The target is a bacterial phosphoesterase, and the binder is an antibody Fv. The site in question is a patch of helices, strands and loops that mixes charged and hydrophobic side chains. All structures and outcomes here come from computational prediction of the interface, not from measurement.

Target sequence: MAETKRIIRIGLVSDTHVPVSLPSLPDPLLDGLAGVDLILHAGDLVSLGVLKQLEEIAPTRAVFGNMDPPEVKQKLNRQEMIEIAGRRIGLKHGDQRHDLQRRYISLDYDAPEFELFYQAMATQLPNAKIIVFGHFHRPLVKEWEGITFVNPGAVAPSHGRSTFAVLELGDRVDVRIVEIDL

Starting Fv: VH: QVQLVQSGAEVRKPGASVTVSCKTSGYTFTYGAIVWVRQAPGQGLEWMGVILTLINRTYFAQKFKGRVTLTRDTSTSTVFMELSSLRSDDTAIYYCARGGDSGGGRGGRGALDFWGQGTLVTVSS VL: DIVMTQSPLSLPVTPGEAASISCRSSQSLVNVLGITLLDWYLQKPGQSPQLLIYLASNRYTGVPHRFSGSGSGTEFTLKISRVEAEDVGVYYCMQSFRTPTFGQGTKVEIK

Structure prediction before any mutation:
Amino acid sequence: MAETKRIIRIGLVSDTHVPVSLPSLPDPLLDGLAGVDLILHAGDLVSLGVLKQLEEIAPTRAVFGNMDPPEVKQKLNRQEMIEIAGRRIGLKHGDQRHDLQRRYISLDYDAPEFELFYQAMATQLPNAKIIVFGHFHRPLVKEWEGITFVNPGAVAPSHGRSTFAVLELGDRVDVRIVEIDL
Amino acid sequence: QVQLVQSGAEVRKPGASVTVSCKTSGYTFTYGAIVWVRQAPGQGLEWMGVILTLINRTYFAQKFKGRVTLTRDTSTSTVFMELSSLRSDDTAIYYCARGGDSGGGRGGRGALDFWGQGTLVTVSS
Amino acid sequence: DIVMTQSPLSLPVTPGEAASISCRSSQSLVNVLGITLLDWYLQKPGQSPQLLIYLASNRYTGVPHRFSGSGSGTEFTLKISRVEAEDVGVYYCMQSFRTPTFGQGTKVEIK
């Protein structure tokens, strides 16, 4: 007798900046999210309409980012801890104190000083095994100290790129970055 | 005070079209979703479709795809529902309703917390 | 489409009695976050519908405490602990897990 293994698929989206940088969510993003079980938005929406549209695809959880207006910040939390299939997922935009933020914004993800960022995020999201963040507009999938860090990149084009990610939870944690052709 | 005020009753012949308006007030129009629900005489409620008013996106029950058009005018905080190719079984009261803003809701499709007064559309020869 | 089946379709009551209305869905209404996407509405005679219960068990603002919702998965119940004359009308469940659909309605009336 064989049981069907269920893989939970989670769309990871960040830095959409609608309608400020993009007039609307692009169709390739919406097509790429079709069929996911959950969507996580790591902040800088910047309108609540983004959430309503993503909710039409799948249940959506979001945090606010540094560029979000007051009406978004009033409705969302700065961070979320979400448990799915026995795994704790921390969701936070990734903007830090002003002095630390200036330091990190220009560093490569592999720079030794960027280790302070990973440590700060892990401290802010205790017991998370997966941390999803945004802010830097650069995609990342990195294992650090037993934690999977994911930045899906920005949907709003940055340096000629537009990306999101798909997180798959089965026997393993798998993440892939998806390029959006705008 | 959230309020949804609909246009008045309409009479049409089969094959015509009808437009019902839904003017909103008392909340930020672009933060809401507007759902349309109808009720034939002596019958239950039937969910028709939704418009997301900020981004002008619509979703419809399969039965109404191709016959229903939802539009909005943000300057007047008004949504318009047009039903085309009318049949006698389209005779119903048509309601607009605001989709509640819940983190677990489906894009404003549910938790319909404020309703218009209803608009009777009669389709007869 | 998800089919919503209400029982009973007609419910005559004496004021002061408890009342119970069942709603069954053709598939689970629970999403991956454990949220149940089921609402209850009351349509009083000659009026627009009004929201009573959202997400299976949450009373909407201003709804009397005699109304309670329960259930998860595919089976749901609306209870009225002591029916009052103003509770007369048709009660509908609605799912929003997929394209929304209503149950057939349960008419509550004074016998």

Residues are numbered sequentially along each chain, not by an antibody scheme. The starting Fv, which has no reliably predicted placement on the target, serves as the first lead.

## Trial 1

Heavy-chain G103D + R106Y in CDR-H3 are combined with light-chain N31S in CDR-L1. With the lead unplaced, the old residues have no known partners. In this variant, the binder's predicted hold on the target is weaker. It remains unplaced, so no contact explains the decline.

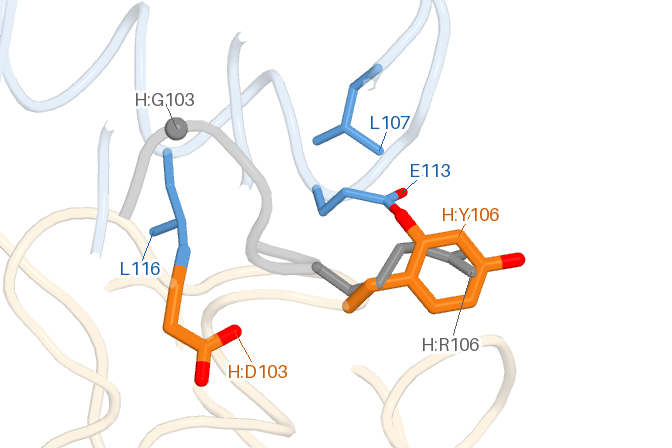
Heavy-chain G103D + R106Y near target L107, E113 and L116, with the old binder overlaid on the new pose, old side chains in gray, new ones in orange and target residues in blue. Here and below, any dashes link polar atoms that lie close in one sampled model; the text follows the consensus of the predictions, so the two can differ.

## Trial 2

Heavy-chain D101E lengthens an acid in CDR-H3, and light-chain V32G removes a branched side chain from CDR-L1. Neither position has an assignable contact. The model output is impaired binding to the target. There is still no dependable pose, and the two effects cannot be separated.

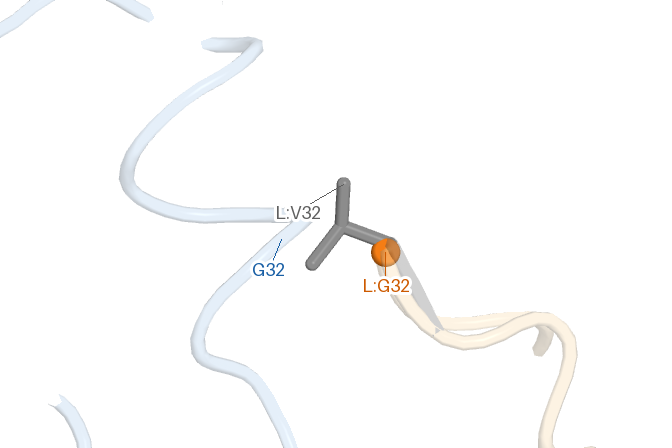
Light-chain V32G near target G32, with the old binder overlaid on the new pose.

## Trial 3

Heavy-chain R106I trades a positive CDR-H3 residue, with no established partner, for a hydrophobic one. The predicted interaction with the target suffers. Both replacements tried for R106 have come in poorer variants, but without a settled pose the reason is unknown.

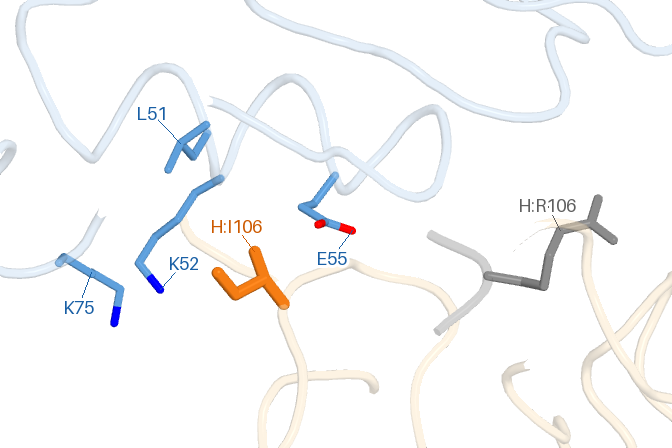
Heavy-chain R106I near target L51, K52, E55 and K75, with the old binder overlaid on the new pose.

## Trial 4

Heavy-chain L54W puts a large aromatic ring in CDR-H2, where the leucine has no known contacts. After L54W, the binder is predicted to hold the target more loosely than the current lead does. The added bulk brings no convincing placement.

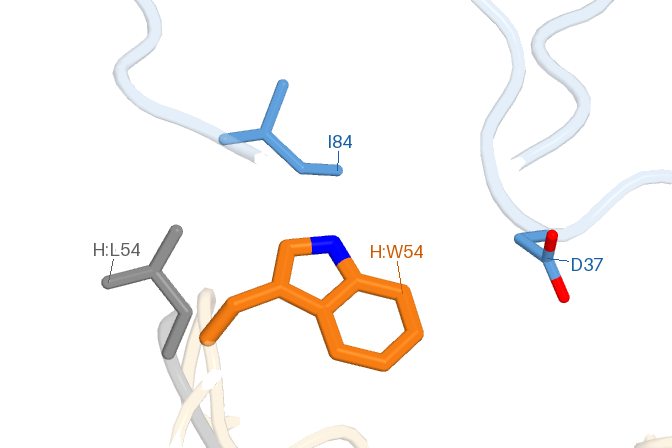
Heavy-chain L54W near target D37 and I84, with the old binder overlaid on the new pose.

## Trial 5

Heavy-chain L54G removes the side chain of that same leucine. In the L54G variant, the binder's modelled hold on the target is far stronger, and it becomes the current lead.

The Fv now takes a defined position, with the backbone of G54 hydrogen-bonded to target E56 on a helix. Glycine probably lets the loop come close enough, or bend in the right way, to offer its backbone to the glutamate. That would also explain why neither leucine nor tryptophan gives a clear pose.

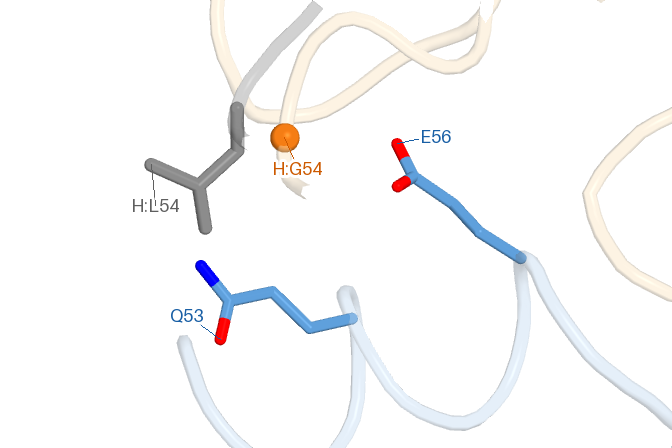
Heavy-chain L54G beside target Q53 and E56, with the old binder overlaid on the new pose.

## Trial 6

Heavy-chain I55Y changes the next residue in CDR-H2. The isoleucine rests against target L30, Q53, E56 and I57, and its backbone hydrogen-bonds to E56. The model output is severely impaired binding, and the defined pose disappears. Tyrosine is probably too long and flat for a spot that suits a compact, branched side chain, and a poor fit could also pull the backbone away from E56.

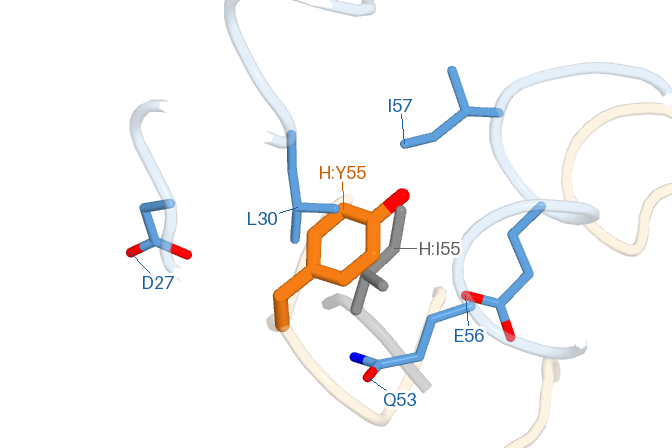
Heavy-chain I55Y among target D27, L30, Q53, E56 and I57.

## Trial 7

Heavy-chain G99A + G100N in CDR-H3 come with light-chain R98H in CDR-L3. Neither glycine keeps a contact with the target, while the arginine lies near the like-charged target R6. The predicted interaction benefits, and all three mutations pass into the current lead.

None of the new residues touches the target consistently. Heavy-chain T53 gains a backbone hydrogen bond to target E56, while heavy-chain G107 loses one to the backbone of target E55. Less repulsion or a stiffer CDR-H3 could contribute, but no mutation can be credited alone.

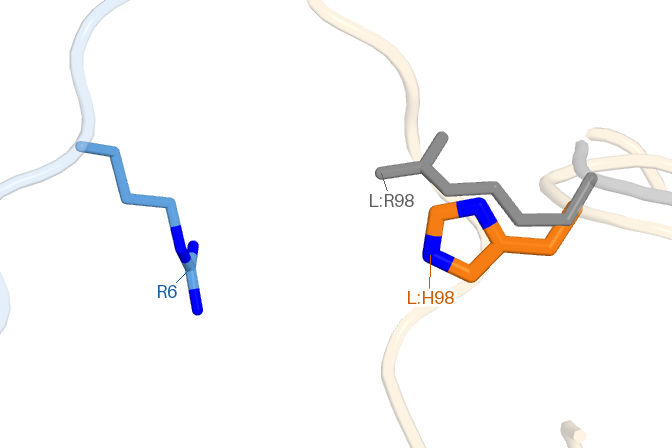
Light-chain R98H near target R6.

## Trial 8

Heavy-chain L52K + G108K add lysines to CDR-H2 and CDR-H3. L52 lies against target E56, and G108 pairs backbone to backbone with target E55. After these mutations, the binder is expected to hold the target more loosely than the current lead does.

K52 still lies against E56 and hydrogen-bonds to its backbone, while K108 loses contact. Heavy-chain G105 gains a backbone bond to E55, and heavy-chain T53 loses its bond to E56. Neither lysine forms a salt bridge, which suggests that positive charge near these glutamates is not enough to repay disturbed backbone bonds.

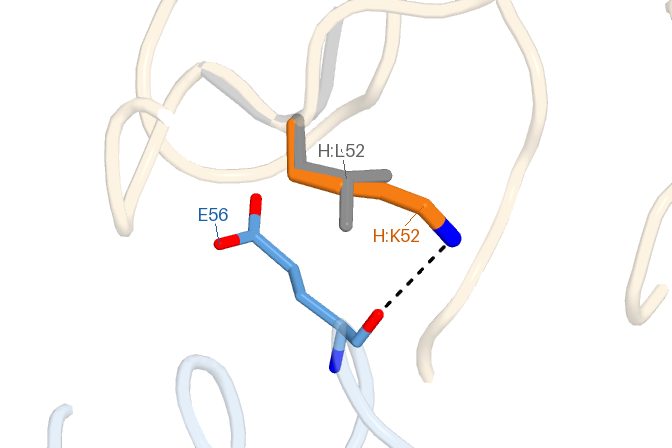
Heavy-chain L52K beside target E56.

## Trial 9

The mutations are heavy-chain T53V + G54K + G107V. T53 and G54 both hydrogen-bond through their backbones to target E56, and G107 grazes the target from E55 to P59. In this variant, the binder's predicted hold is far weaker, with no reliable placement left. Restoring a side chain at 54 is a likely cause, given trial 5, though either valine may contribute.

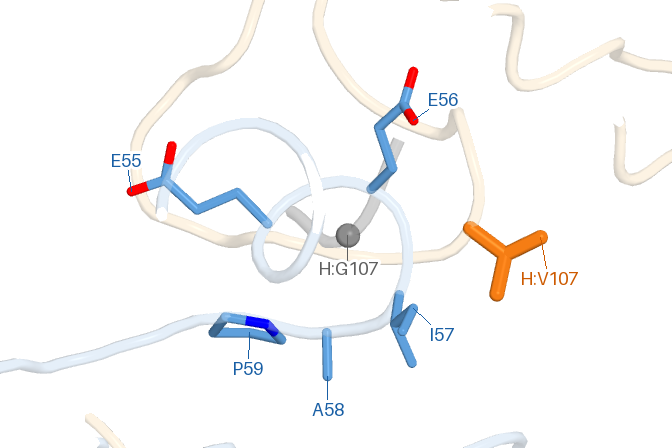
Heavy-chain G107V near target E55, E56, I57, A58 and P59, with the variant overlaid on the earlier design's pose.

## Trial 10

Heavy-chain T30R + G54L are combined with light-chain L33A. T30 in CDR-H1 brushes target E56, G54 bonds to it through the backbone, and L33 in CDR-L1 sits against target L38. The model output is greatly impaired binding, without a trustworthy pose. G54L undoes the mutation that first placed the Fv, which may be enough, but L33A also trims a hydrophobic contact.

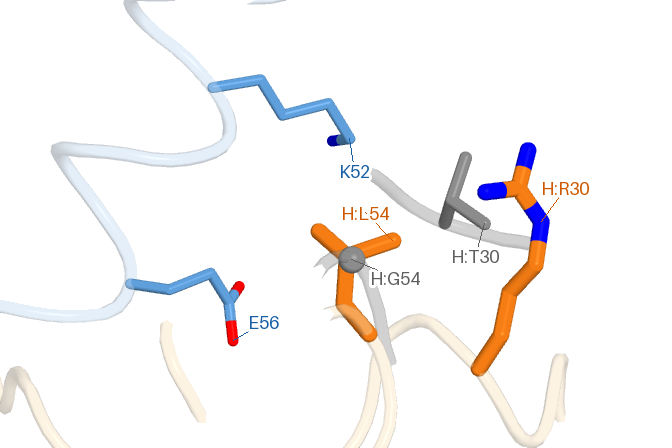
Heavy-chain G54L + T30R near target K52 and E56.

## Trial 11

Heavy-chain R57E + G107K swap a charge in CDR-H2 and add one in CDR-H3. R57 forms salt bridges with target D27 and D31, while G107 only skims target E55 to P59. The predicted interaction suffers badly, and the pose is lost. A glutamate facing these aspartates would turn attraction into repulsion. The lysine may also crowd the interface, so the charge reversal cannot take all the blame.

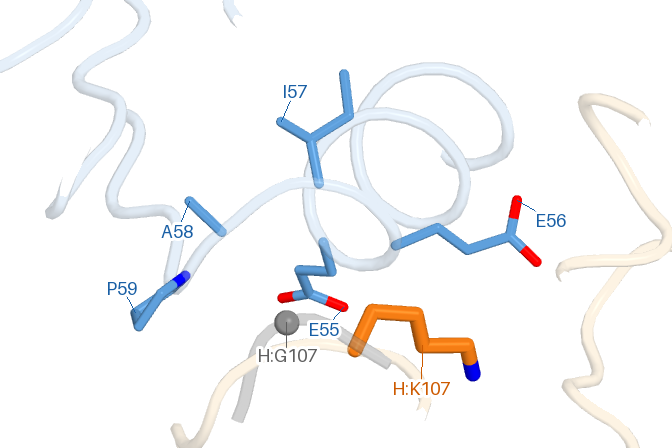
Heavy-chain G107K near target E55, E56, I57, A58 and P59, with the variant overlaid on the earlier design's pose.

## Trial 12

Light-chain L33A is now tested alone, shortening the leucine that meets target L38 on a strand. After L33A, the binder is predicted to hold the target far more loosely than the current lead does, and its placement becomes uncertain. Alanine presumably cannot reach L38, and this small hydrophobic contact seems to anchor the light chain. L33A could therefore account for trial 10 by itself.

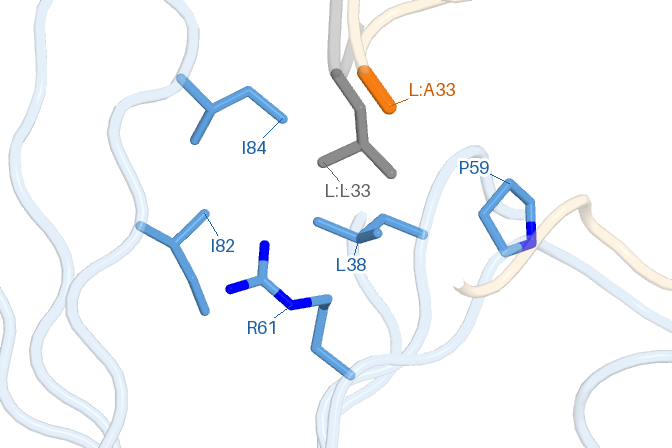
Light-chain L33A near target L38, P59, R61, I82 and I84.

## Trial 13

Heavy-chain F29S + T58S shrink residues in CDR-H1 and CDR-H2, neither of which has a lasting target contact. In this variant, the binder's computed hold is stronger, and both serines join the current lead.

The serines make no stable contacts either, but the heavy chain changes around them. Y31 now rests on target Q53, and the backbones of G32 and G105 bond to target E56 and E55 respectively, while T53 loses its bond to E56. The gain is probably indirect, through a reseating of the loops, and cannot be assigned to either serine.

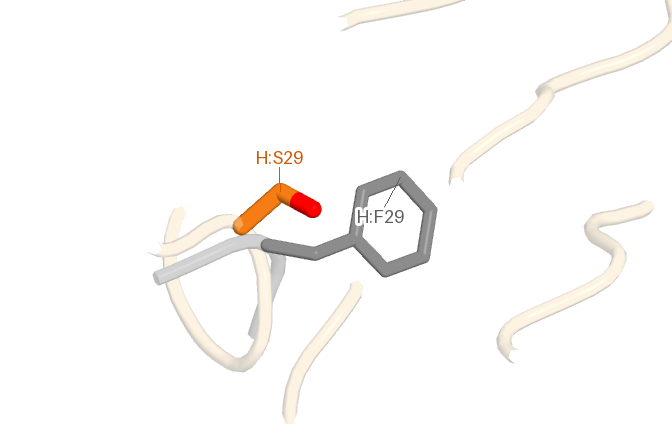
Heavy-chain F29S, with no target residue close enough to be drawn.

## Trial 14

Heavy-chain G54S is paired with light-chain L33S. The backbone of G54 now bonds to target Q53 as well as E56, and L33 lies against target L38. The model output is sharply impaired binding, with no clear pose. A small polar residue at 33 probably gives up the same packing as alanine does, so this trial cannot show whether position 54 tolerates serine.

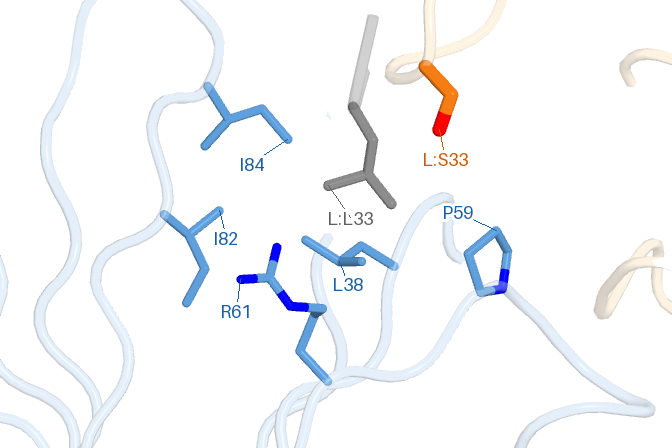
Light-chain L33S near target L38, P59, R61, I82 and I84.

## Trial 15

Heavy-chain D101L replaces a CDR-H3 acid that lightly touches target E55. The predicted interaction is essentially unaffected, and the current lead keeps D101.

L101 settles against target E56. Heavy-chain R106 gains packing and a salt bridge with target D37, plus a hydrogen bond to the backbone of target G35, while heavy-chain G105 loses its bond to E55. The gains and the loss may cancel, so new contacts need not mean a better design.

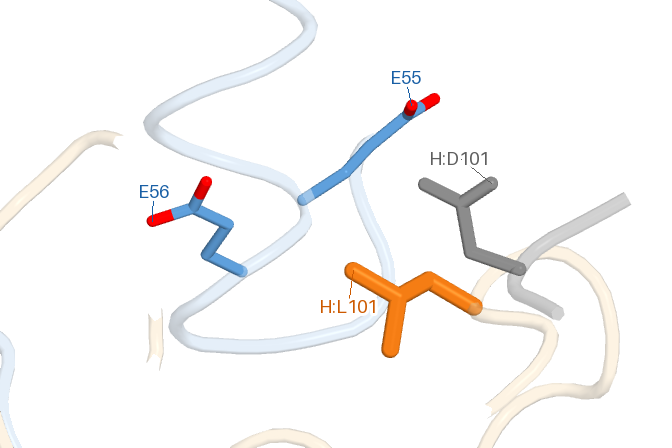
Heavy-chain D101L beside target E55 and E56.

## Trial 16

Heavy-chain Y59D is combined with light-chain L33A. The CDR-H2 tyrosine just reaches target A34, and the leucine rests on target L38. After these mutations, the binder is expected to hold the target far more loosely than the current lead does. Neither new residue maintains a contact. L33A is damaging alone and is the likely cause, leaving the effect of Y59D unresolved.

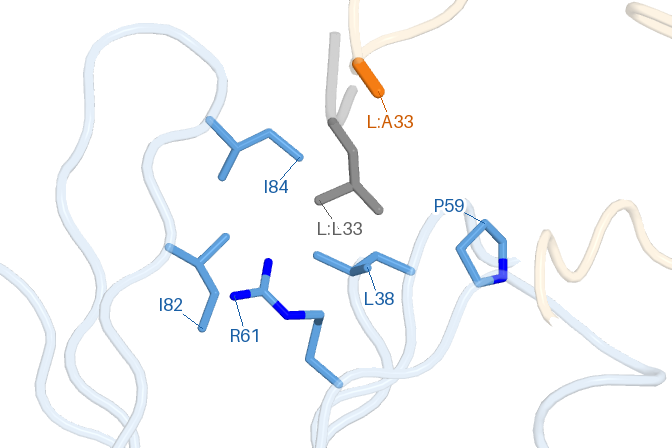
Light-chain L33A near target L38, P59, R61, I82 and I84.

## Trial 17

Heavy-chain L52H comes with light-chain H98R, which restores the original arginine. L52 lies against target E56, and H98 has no persistent partner. In this variant, the binder's predicted hold is stronger, and it becomes the current lead.

H52 keeps the packing on E56, and the backbones of heavy-chain G107 and G108 gain hydrogen bonds to target E55. Histidine may suit this polar neighbor better than leucine, though its effect is not isolated. R98 is again close to target R6, so that repulsion appears tolerable, and its removal is a doubtful explanation for trial 7.

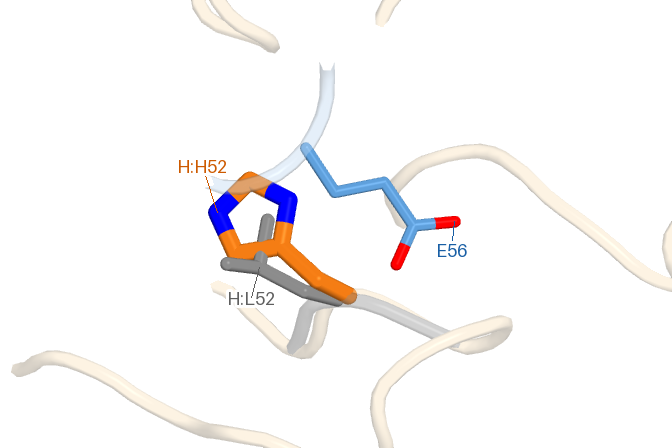
Heavy-chain L52H beside target E56.

## The final design

The trial 17 variant is the best overall, with a confidently modelled interface and far better predicted binding than the start. It carries heavy-chain F29S + L52H + L54G + T58S + G99A + G100N, and its light chain is back to the original.

Final Fv: VH: QVQLVQSGAEVRKPGASVTVSCKTSGYTSTYGAIVWVRQAPGQGLEWMGVIHTGINRSYFAQKFKGRVTLTRDTSTSTVFMELSSLRSDDTAIYYCARANDSGGGRGGRGALDFWGQGTLVTVSS VL: DIVMTQSPLSLPVTPGEAASISCRSSQSLVNVLGITLLDWYLQKPGQSPQLLIYLASNRYTGVPHRFSGSGSGTEFTLKISRVEAEDVGVYYCMQSFRTPTFGQGTKVEIK

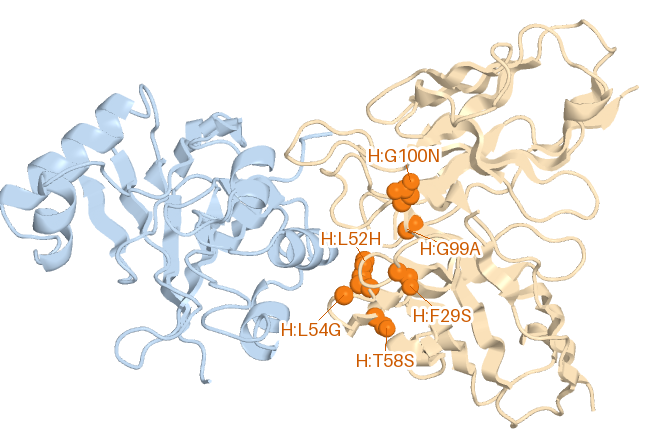
The whole final complex, with the target in pale blue, the binder in pale orange and side chains that differ from the start as orange spheres.

## What the target wants

The predictions favor a binder that meets the target's helical glutamates with backbone. Target E56 bonds to the backbones of heavy-chain G32, G54 and I55, with heavy-chain H52 packed alongside, and target E55 bonds to those of heavy-chain G105, G107 and G108. Glycine at heavy-chain 54 has the clearest support.

Around this core, the models favor a compact hydrophobic side chain at heavy-chain 55, against target L30 and Q53, and a positive one at heavy-chain 57, facing target D27 and D31. Heavy-chain Y31 lays its ring over target G49, K52 and Q53. On the strand side, light-chain 33 needs a leucine-sized hydrophobic residue to reach target L38, while light-chain V32 packs among target I8, D37, L38 and I84.

The predictions argue against bulk at heavy-chain 54, tyrosine at heavy-chain 55 and a shortened light-chain 33. On evidence from combined mutations only, they also disfavor an acid at heavy-chain 57 and side chains added at heavy-chain 107 or 108.